Scientist: The target is a DUF2591 domain-containing protein from Rhizobium.

Target sequence: MNIVDVIKDLNSANEGTRVLDEQLAQLLGWARRTKSLSDVSKGEKKAKEPWHSGDSPDPRKVPFYTSNLGHAFQFAEELCPRARLGSSWEDRRGSARINDDRYVQAATPQIALCIAALMTAMRGGLFSQPSS

Starting minibinder sequence: MAEIEVGNYRLRLHVRRLGENRWRVLIEVVNLDDGTEVTFPIDVEYDPDGKTRRFFVWKQDPDAIEVFSEVFIHDEVREAIREEAGI

A model of the two together, with the target as the first chain:
Amino acid sequence: MNIVDVIKDLNSANEGTRVLDEQLAQLLGWARRTKSLSDVSKGEKKAKEPWHSGDSPDPRKVPFYTSNLGHAFQFAEELCPRARLGSSWEDRRGSARINDDRYVQAATPQIALCIAALMTAMRGGLFSQPSS
Amino acid sequence: MAEIEVGNYRLRLHVRRLGENRWRVLIEVVNLDDGTEVTFPIDVEYDPDGKTRRFFVWKQDPDAIEVFSEVFIHDEVREAIREEAGI
């Protein structure tokens, strides 16, 4: 999964989706519980695809990062824990600003905030920076 | 001060001009179902180049952000703020 491709998908979206939310969660280290060969007809069927955050054993729902503003702030805070995070409605779309950076615009404030957080994290070297 | 109702909320909007293209809006929200109250500020910014008006919120108390997101999906809220600010 390529962070640049996720940003492209966010920029193209007209609204939030669970697919986008799951992509963002994976960037934060969430993992889908891997079902074993014995998963067939097990009691965990009930439309539940439990996710786990990092190493936590507790199953959790992926937050609605791209459709709930509070969840979008949560996403941005996890990526940029010391940054000032802001989001806004504009006339026909949303925007976001982190610290004194340029405004990022998208279809909704939630999506804009997610994009801004990803872009800021990339500049900070969070993703794709090999360490010697 | 303006007062409007959207969904289950009553909003009272107190607008103060901060500069040529900036206003502060203090928003008092009452949930009419249970009487819960939340008060929070937003900034209104006007970008003359694009004539964009931004209804901007910094990260703050999660309860306030939740209410902000629930009420600002209604065009009436943004319209009332613009009228009260004269923009």

All structures and binding effects here are computed predictions, not experimental findings.

Which way is the binder mutation p.Phe72Met predicted to shift affinity?

Colleague: Upward; affinity likely rises, and this mutant becomes the current lead. Phe72, in the binder's first helix, rests against target Trp89, whereas methionine hardly reaches it. That reduced contact does not explain the gain.

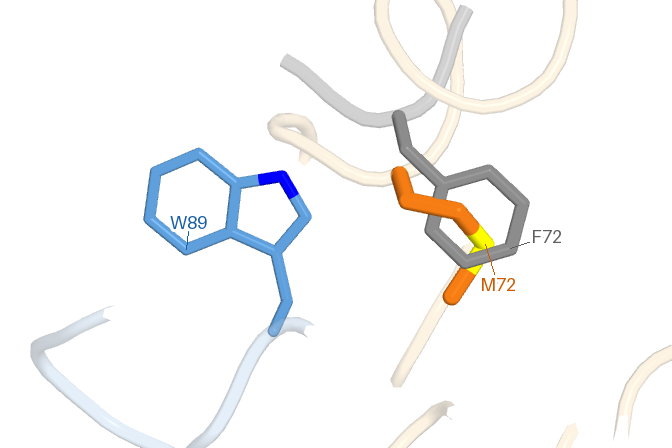
The p.Phe72Met site beside target Trp89, with the old side chain gray, the new one orange and target residues blue. Only one of the repeated predictions is pictured each time, with dashes for its possible hydrogen bonds; the description keeps to bonds found in a majority of the models.

Scientist: If we swap in p.Val57Glu/p.Ser69Ile, is the binder expected to hold on any differently?

Colleague: Yes, it loses much of its predicted hold. In the lead, Val57 on the fifth strand pairs its backbone with target Ser87, and Ser69 on the first helix touches target Leu69. The mutant has no reliable docked arrangement. A charge near the target's hydrophobic Phe73 may be costly, though this pair cannot apportion the blame.

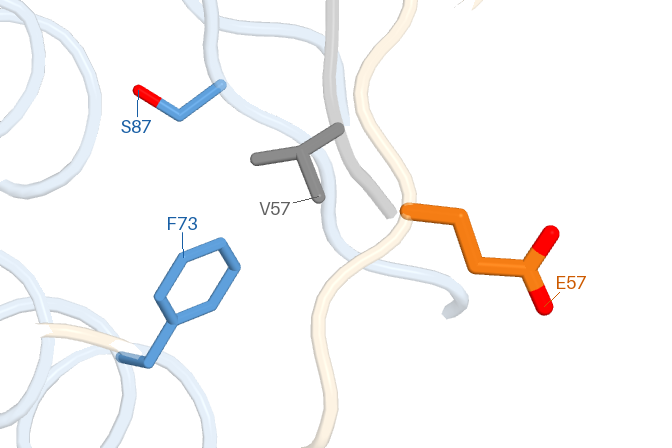
The p.Val57Glu site with target Phe73 and Ser87, the mutant overlaid on the earlier design's pose.

Scientist: Is p.Arg54Leu/p.Val57Asn predicted to bind less well than the current lead?

Colleague: Yes, far less well. Binder Arg54, also on the fifth strand, forms a salt bridge with target Glu90 and lies against Tyr103; leucine does neither. The binder shifts, its Asn57 pairing with target Leu85 instead of Ser87, and its Phe55 losing the backbone bond to target Trp89. Together the mutations seem to pull the strand out of register.

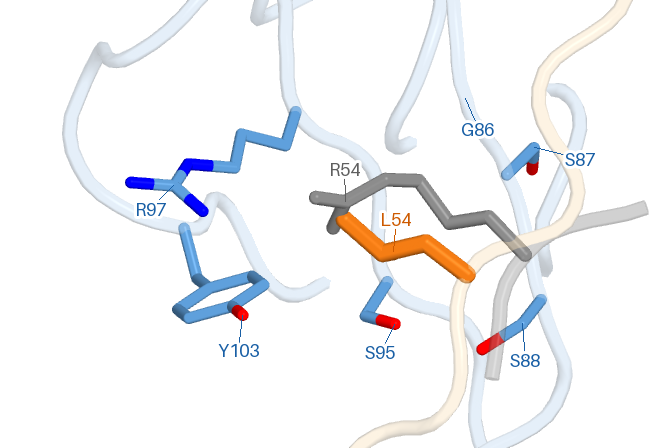
The p.Arg54Leu site with target Ser88, Arg97, Tyr103 and neighbors, the old binder overlaid on the new pose.

Scientist: Would p.Val57His/p.Lys59Tyr be a step backward?

Colleague: Yes, predicted binding worsens sharply. Both positions keep their backbone bonds, and Tyr59, in the loop after the strand, still contacts target Phe73, Glu77 and Leu85. However, lysine's salt bridge to Glu77 is gone. That loss, a polar histidine near target Phe73, or both could be responsible.

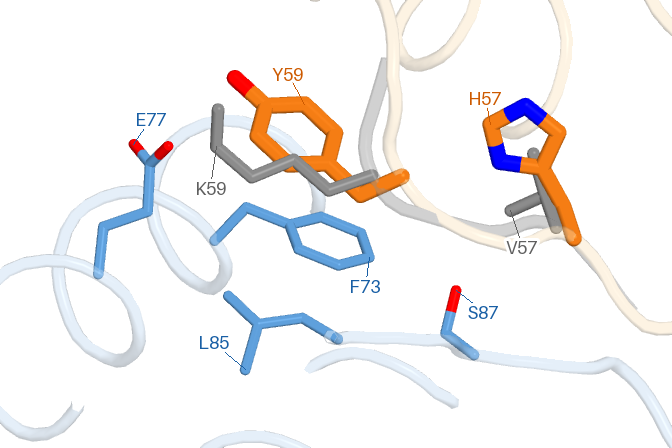
The p.Val57His/p.Lys59Tyr sites with target Phe73, Glu77, Leu85 and Ser87.

Scientist: In which direction do you expect p.Phe55Leu/p.Lys59Gln to move affinity?

Colleague: Downward; the predicted drop is large. Binder position 55 trades its backbone pairing with target Trp89 for bonds to Ser88 and Glu90. Gln59 still pairs with target Leu85 but, being neutral, cannot form the salt bridge to Glu77. Both ends of the strand are disturbed, so either mutation could matter.

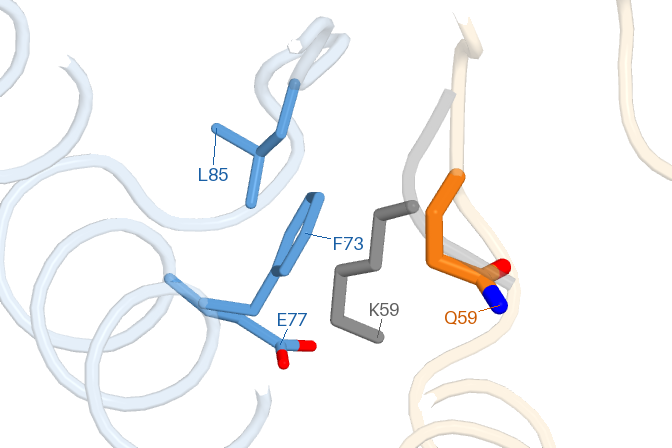
The p.Lys59Gln site with target Phe73, Glu77 and Leu85.

Scientist: With p.Phe56Val/p.Arg78Tyr, does the modelled hold change?

Colleague: Yes, it is predicted to weaken. The binder's Phe56 spreads across target Gly86, Ser87, Ser88, Arg97 and Tyr103, while valine reaches only Gly86. Tyr78, on the binder's second helix, gains contact with target Ser88 and Trp89, but the binder moves and its Phe55 loses backbone pairing. Valine may be too small to cover this surface.

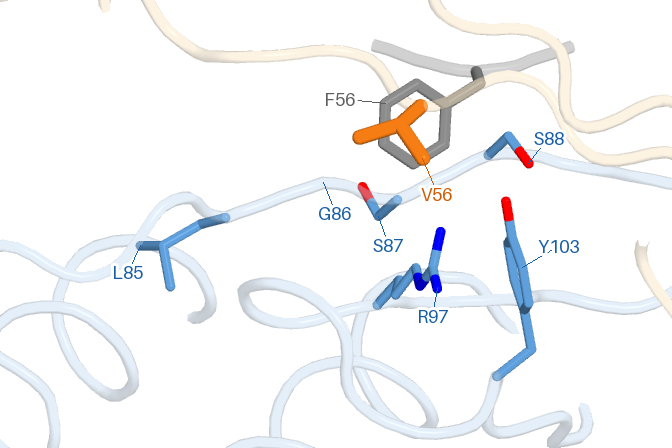
The p.Phe56Val site with target Leu85 through Ser88, Arg97 and Tyr103.

Scientist: Do you expect p.Glu45Gln/p.Phe68Tyr to bind less well than the current lead?

Colleague: No, about as well in the prediction, so the lead stays. On the binder's fourth strand, Gln45 preserves glutamate's hydrogen bond to target Tyr103. On its first helix, Tyr68 keeps the ring contacts with target Leu69 and Trp89 and adds a hydrogen bond to Trp89's backbone. That bond may merely replace one with water.

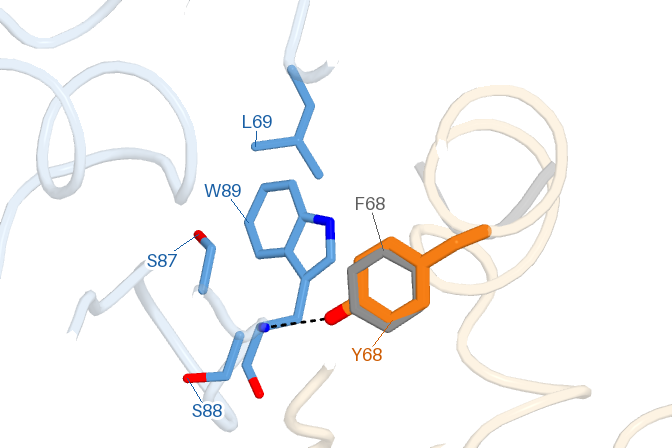
The p.Phe68Tyr site with target Leu69, Ser87, Ser88 and Trp89.

Scientist: Would p.Phe55Leu alone set the binder back?

Colleague: Yes, computed binding is far worse. The backbone pairing with target Trp89 disappears, as does the salt bridge from binder Arg53 to target Asp91. Leucine offers the same backbone atoms, so the aromatic ring probably helps position the strand. This mutation is damaging even with binder Lys59 intact.

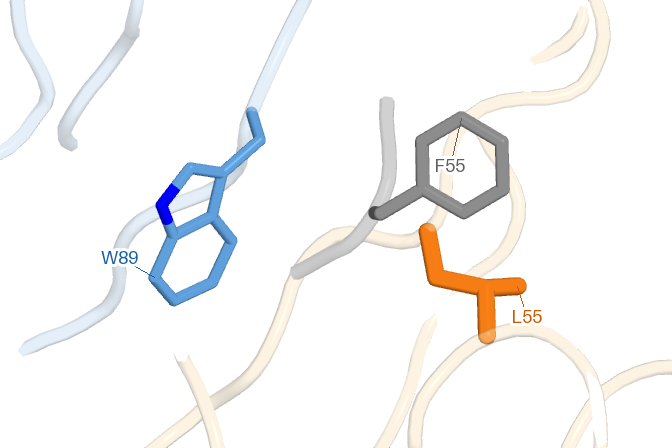
The p.Phe55Leu site with target Trp89.

Scientist: Where does p.Arg53Ala/p.Val57Leu take predicted affinity?

Colleague: Upward; it likely rises, and both mutations join Met72 in the current lead. Ala53 gives up the salt bridge to target Asp91, Leu57 keeps the backbone bond to target Ser87, and binder Arg54 gains contact with target Ser88. Leucine may better suit the space near target Phe73, but the contacts give no clear explanation, and neither mutation can take sole credit.

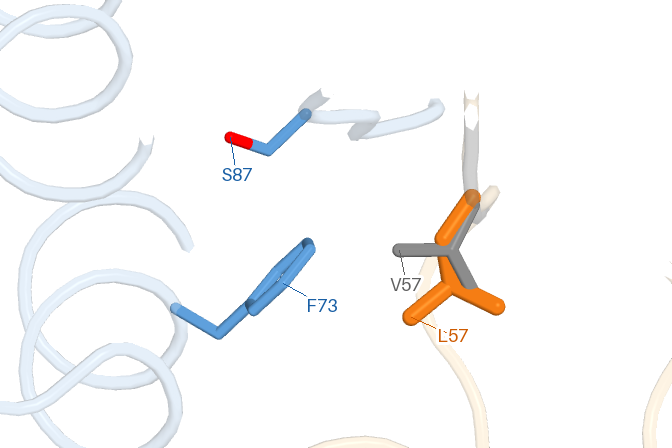
The p.Val57Leu site with target Phe73 and Ser87.

Scientist: If we bring in p.Arg54Gln/p.Phe55Lys, is the expected grip any different?

Colleague: Yes, the predicted grip loosens. Gln54 hydrogen-bonds to target Ser88 but loses the salt bridge to Glu90. Lys55 takes over that bridge, yet its backbone no longer pairs with target Trp89. Binder Asp43 and Glu45 also gain bridges to target Arg84 and Arg97, respectively. Extra charge pairs apparently cannot replace the original strand contacts.

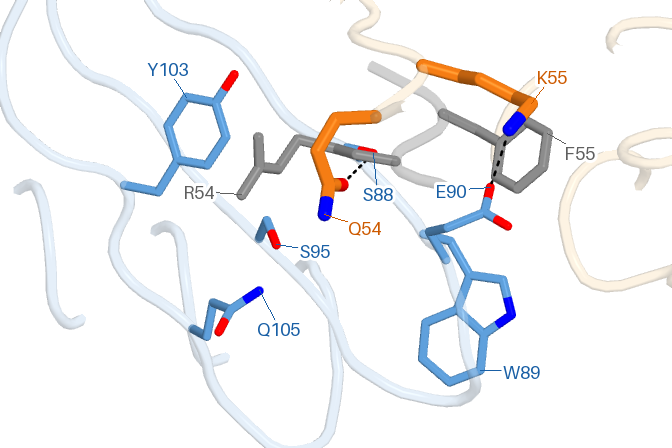
The p.Arg54Gln/p.Phe55Lys sites with target Ser88, Trp89, Glu90, Tyr103 and neighbors.

Scientist: Is p.Glu45Arg/p.Thr52Lys modelled as a weaker binder than the current lead?

Colleague: No, it is predicted to be about equal, and is not kept. Binder Glu45 only grazes target Tyr103, and arginine finds no lasting partner. Lys52 touches target Asp91 as threonine does. Both positions seem tolerant of a change in charge.

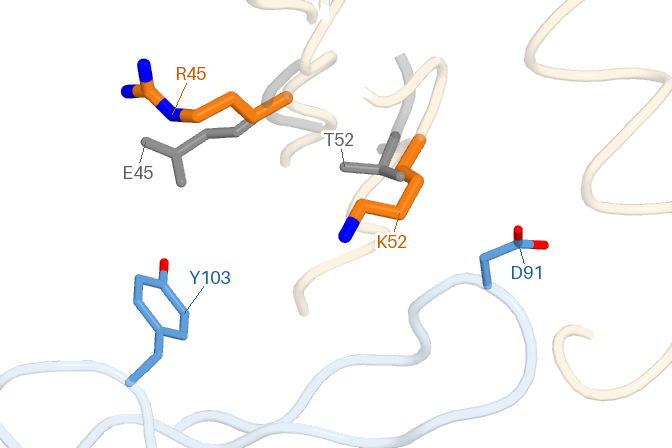
The p.Glu45Arg/p.Thr52Lys sites with target Asp91 and Tyr103.

Scientist: Would p.Phe55Tyr be a step backward?

Colleague: No, the prediction is more like standing still, and the lead stays. Tyrosine preserves the backbone pairing with target Trp89 that the leucine and lysine mutants lose, supporting the idea that a ring here seats the strand.

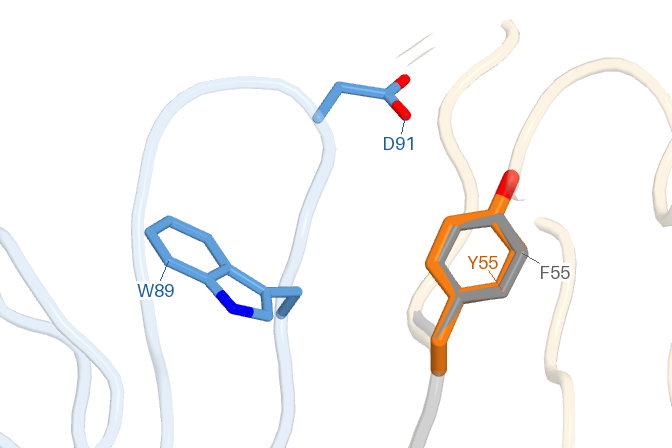
The p.Phe55Tyr site with target Trp89 and Asp91.

Scientist: Which way do you predict p.Ser69Gln/p.Ile73Asp moves affinity?

Colleague: Neither way; it is likely unchanged, so the pair is left behind. Gln69 still touches target Leu69 and adds hydrogen bonds to the target backbone at Ser67 and Leu69. Asp73, in a binder loop, lies against target Trp89 as isoleucine does. The new bonds might offset a poorer match to that ring, or both mutations might be neutral.

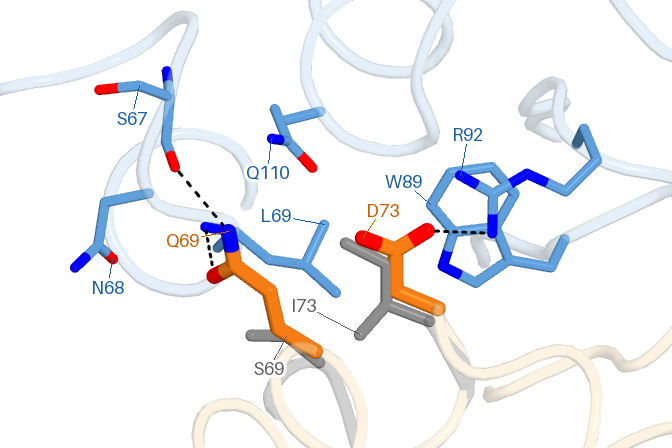
The p.Ser69Gln/p.Ile73Asp sites with target Ser67, Asn68, Leu69, Trp89 and neighbors.

Scientist: Does swapping in p.Leu57Phe alter the computed hold?

Colleague: Not really; it is much as before, and Leu57 stays. Phenylalanine retains the backbone bond to target Ser87 and adds contact with target Phe73. There seems to be room for a larger hydrophobic group, but no reward for it.

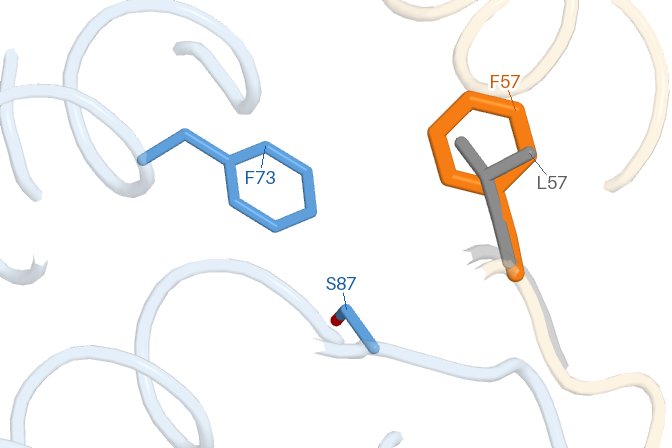
The p.Leu57Phe site with target Phe73 and Ser87.

Scientist: Is p.Glu45Asn expected to bind less well than the current lead?

Colleague: No, about as well by prediction, leaving the lead unchanged. Both side chains only brush target Tyr103, so shortening this one and removing its charge probably sacrifices little.

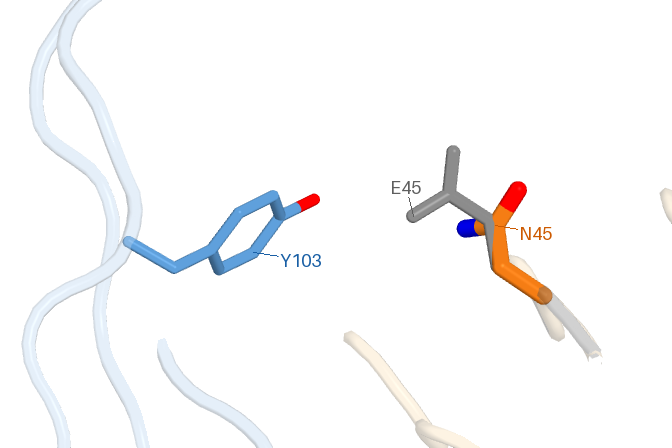
The p.Glu45Asn site with target Tyr103.

Scientist: Would the binder lose ground with p.Met72Leu?

Colleague: No, predicted binding stays about level, and Met72 remains. Leucine settles against target Trp89, which methionine scarcely meets. As with the original phenylalanine, closer contact from this position brings no evident benefit.

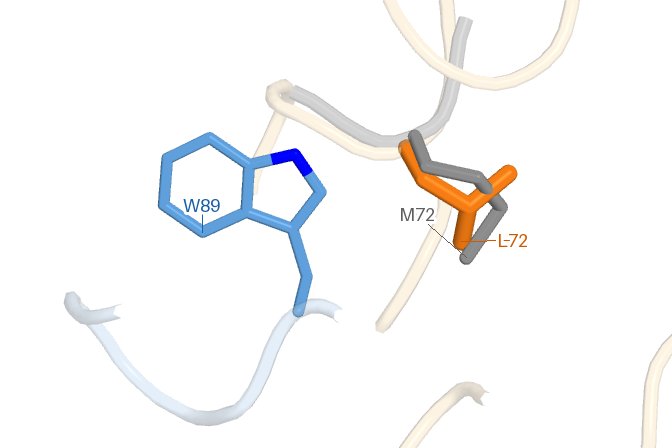
The p.Met72Leu site with target Trp89.

Scientist: What shift in affinity is predicted for p.Phe55Tyr/p.Arg82Lys?

Colleague: Essentially none, so the lead stands. Tyr55 again maintains pairing with target Trp89. On the binder's second helix, Lys82 preserves arginine's salt bridge to target Asp91, suggesting that either positive side chain serves.

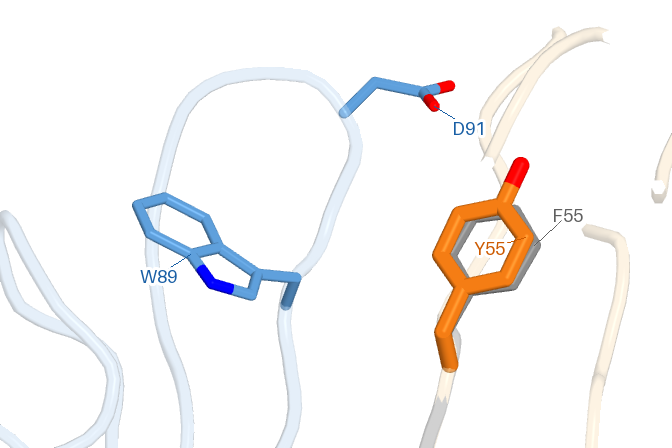
The p.Phe55Tyr site of this double mutant with target Trp89 and Asp91.

Scientist: With p.Ser69Ile alone, is the binder expected to hold on differently?

Colleague: Yes, its predicted hold weakens. Serine sits against target Leu69, whereas isoleucine barely meets it, and binder Ile73 loses contact with target Trp89. Since the longer glutamine is tolerated in a double mutant, branching near the backbone may be the trouble rather than size. This mutation may also contribute to the earlier p.Val57Glu/p.Ser69Ile loss.

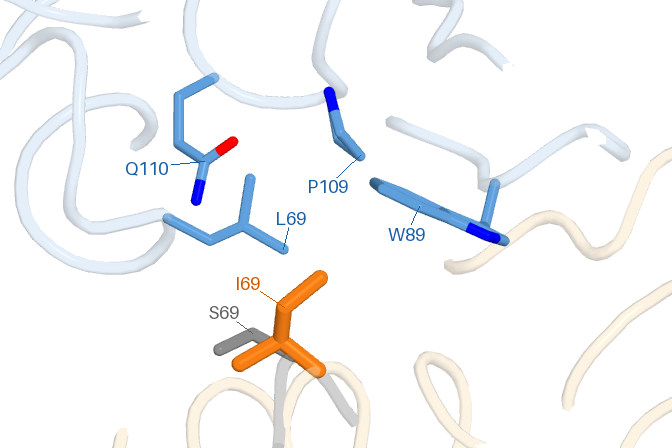
The p.Ser69Ile site with target Leu69, Trp89, Pro109 and Gln110.

Scientist: Which design comes out best overall?

Colleague: The one carrying p.Arg53Ala/p.Val57Leu/p.Phe72Met, which has a confidently modelled interface and is predicted to bind far better than the starting design.

Final sequence: MAEIEVGNYRLRLHVRRLGENRWRVLIEVVNLDDGTEVTFPIDVEYDPDGKTARFFLWKQDPDAIEVFSEVMIHDEVREAIREEAGI

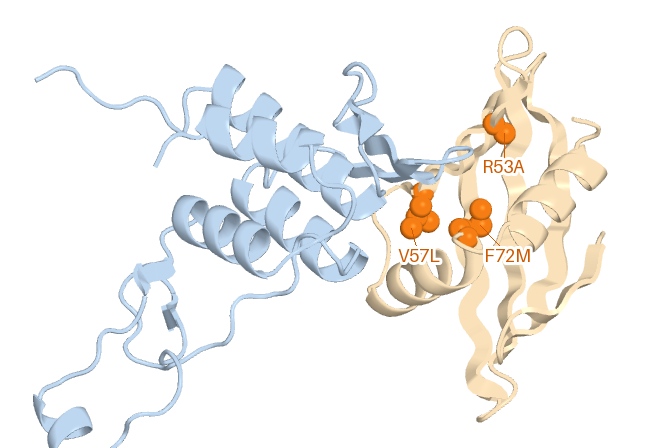
The final complex, with the target pale blue, the binder pale orange and the p.Arg53Ala/p.Val57Leu/p.Phe72Met side chains as orange spheres.

Scientist: So what does this target want from a binder?

Colleague: The predictions favor a strand held in register, with binder positions 55, 57 and 59 pairing through their backbones with target Trp89, Ser87 and Leu85. They favor phenylalanine or tyrosine at 55 and a hydrophobic residue such as leucine or phenylalanine at 57. They also support a broad ring at 56, with Arg54 and Lys59 facing target Glu90 and Glu77, although that evidence comes from paired mutations.

Around this core, binder Trp58 covers target Arg84 through Gly86, and binder Ile65, Phe68 and Ser69 gather around target Leu69; positions 58 and 65 are never varied. Methionine or leucine suits binder position 72, while 45 and 52 are permissive and the salt bridge from 53 appears dispensable.

The predictions argue against leucine at 55 and isoleucine at 69 and, less directly, against polar or charged residues at 57. Above all, they disfavor gaining side-chain contacts at the expense of the strand's backbone pairing.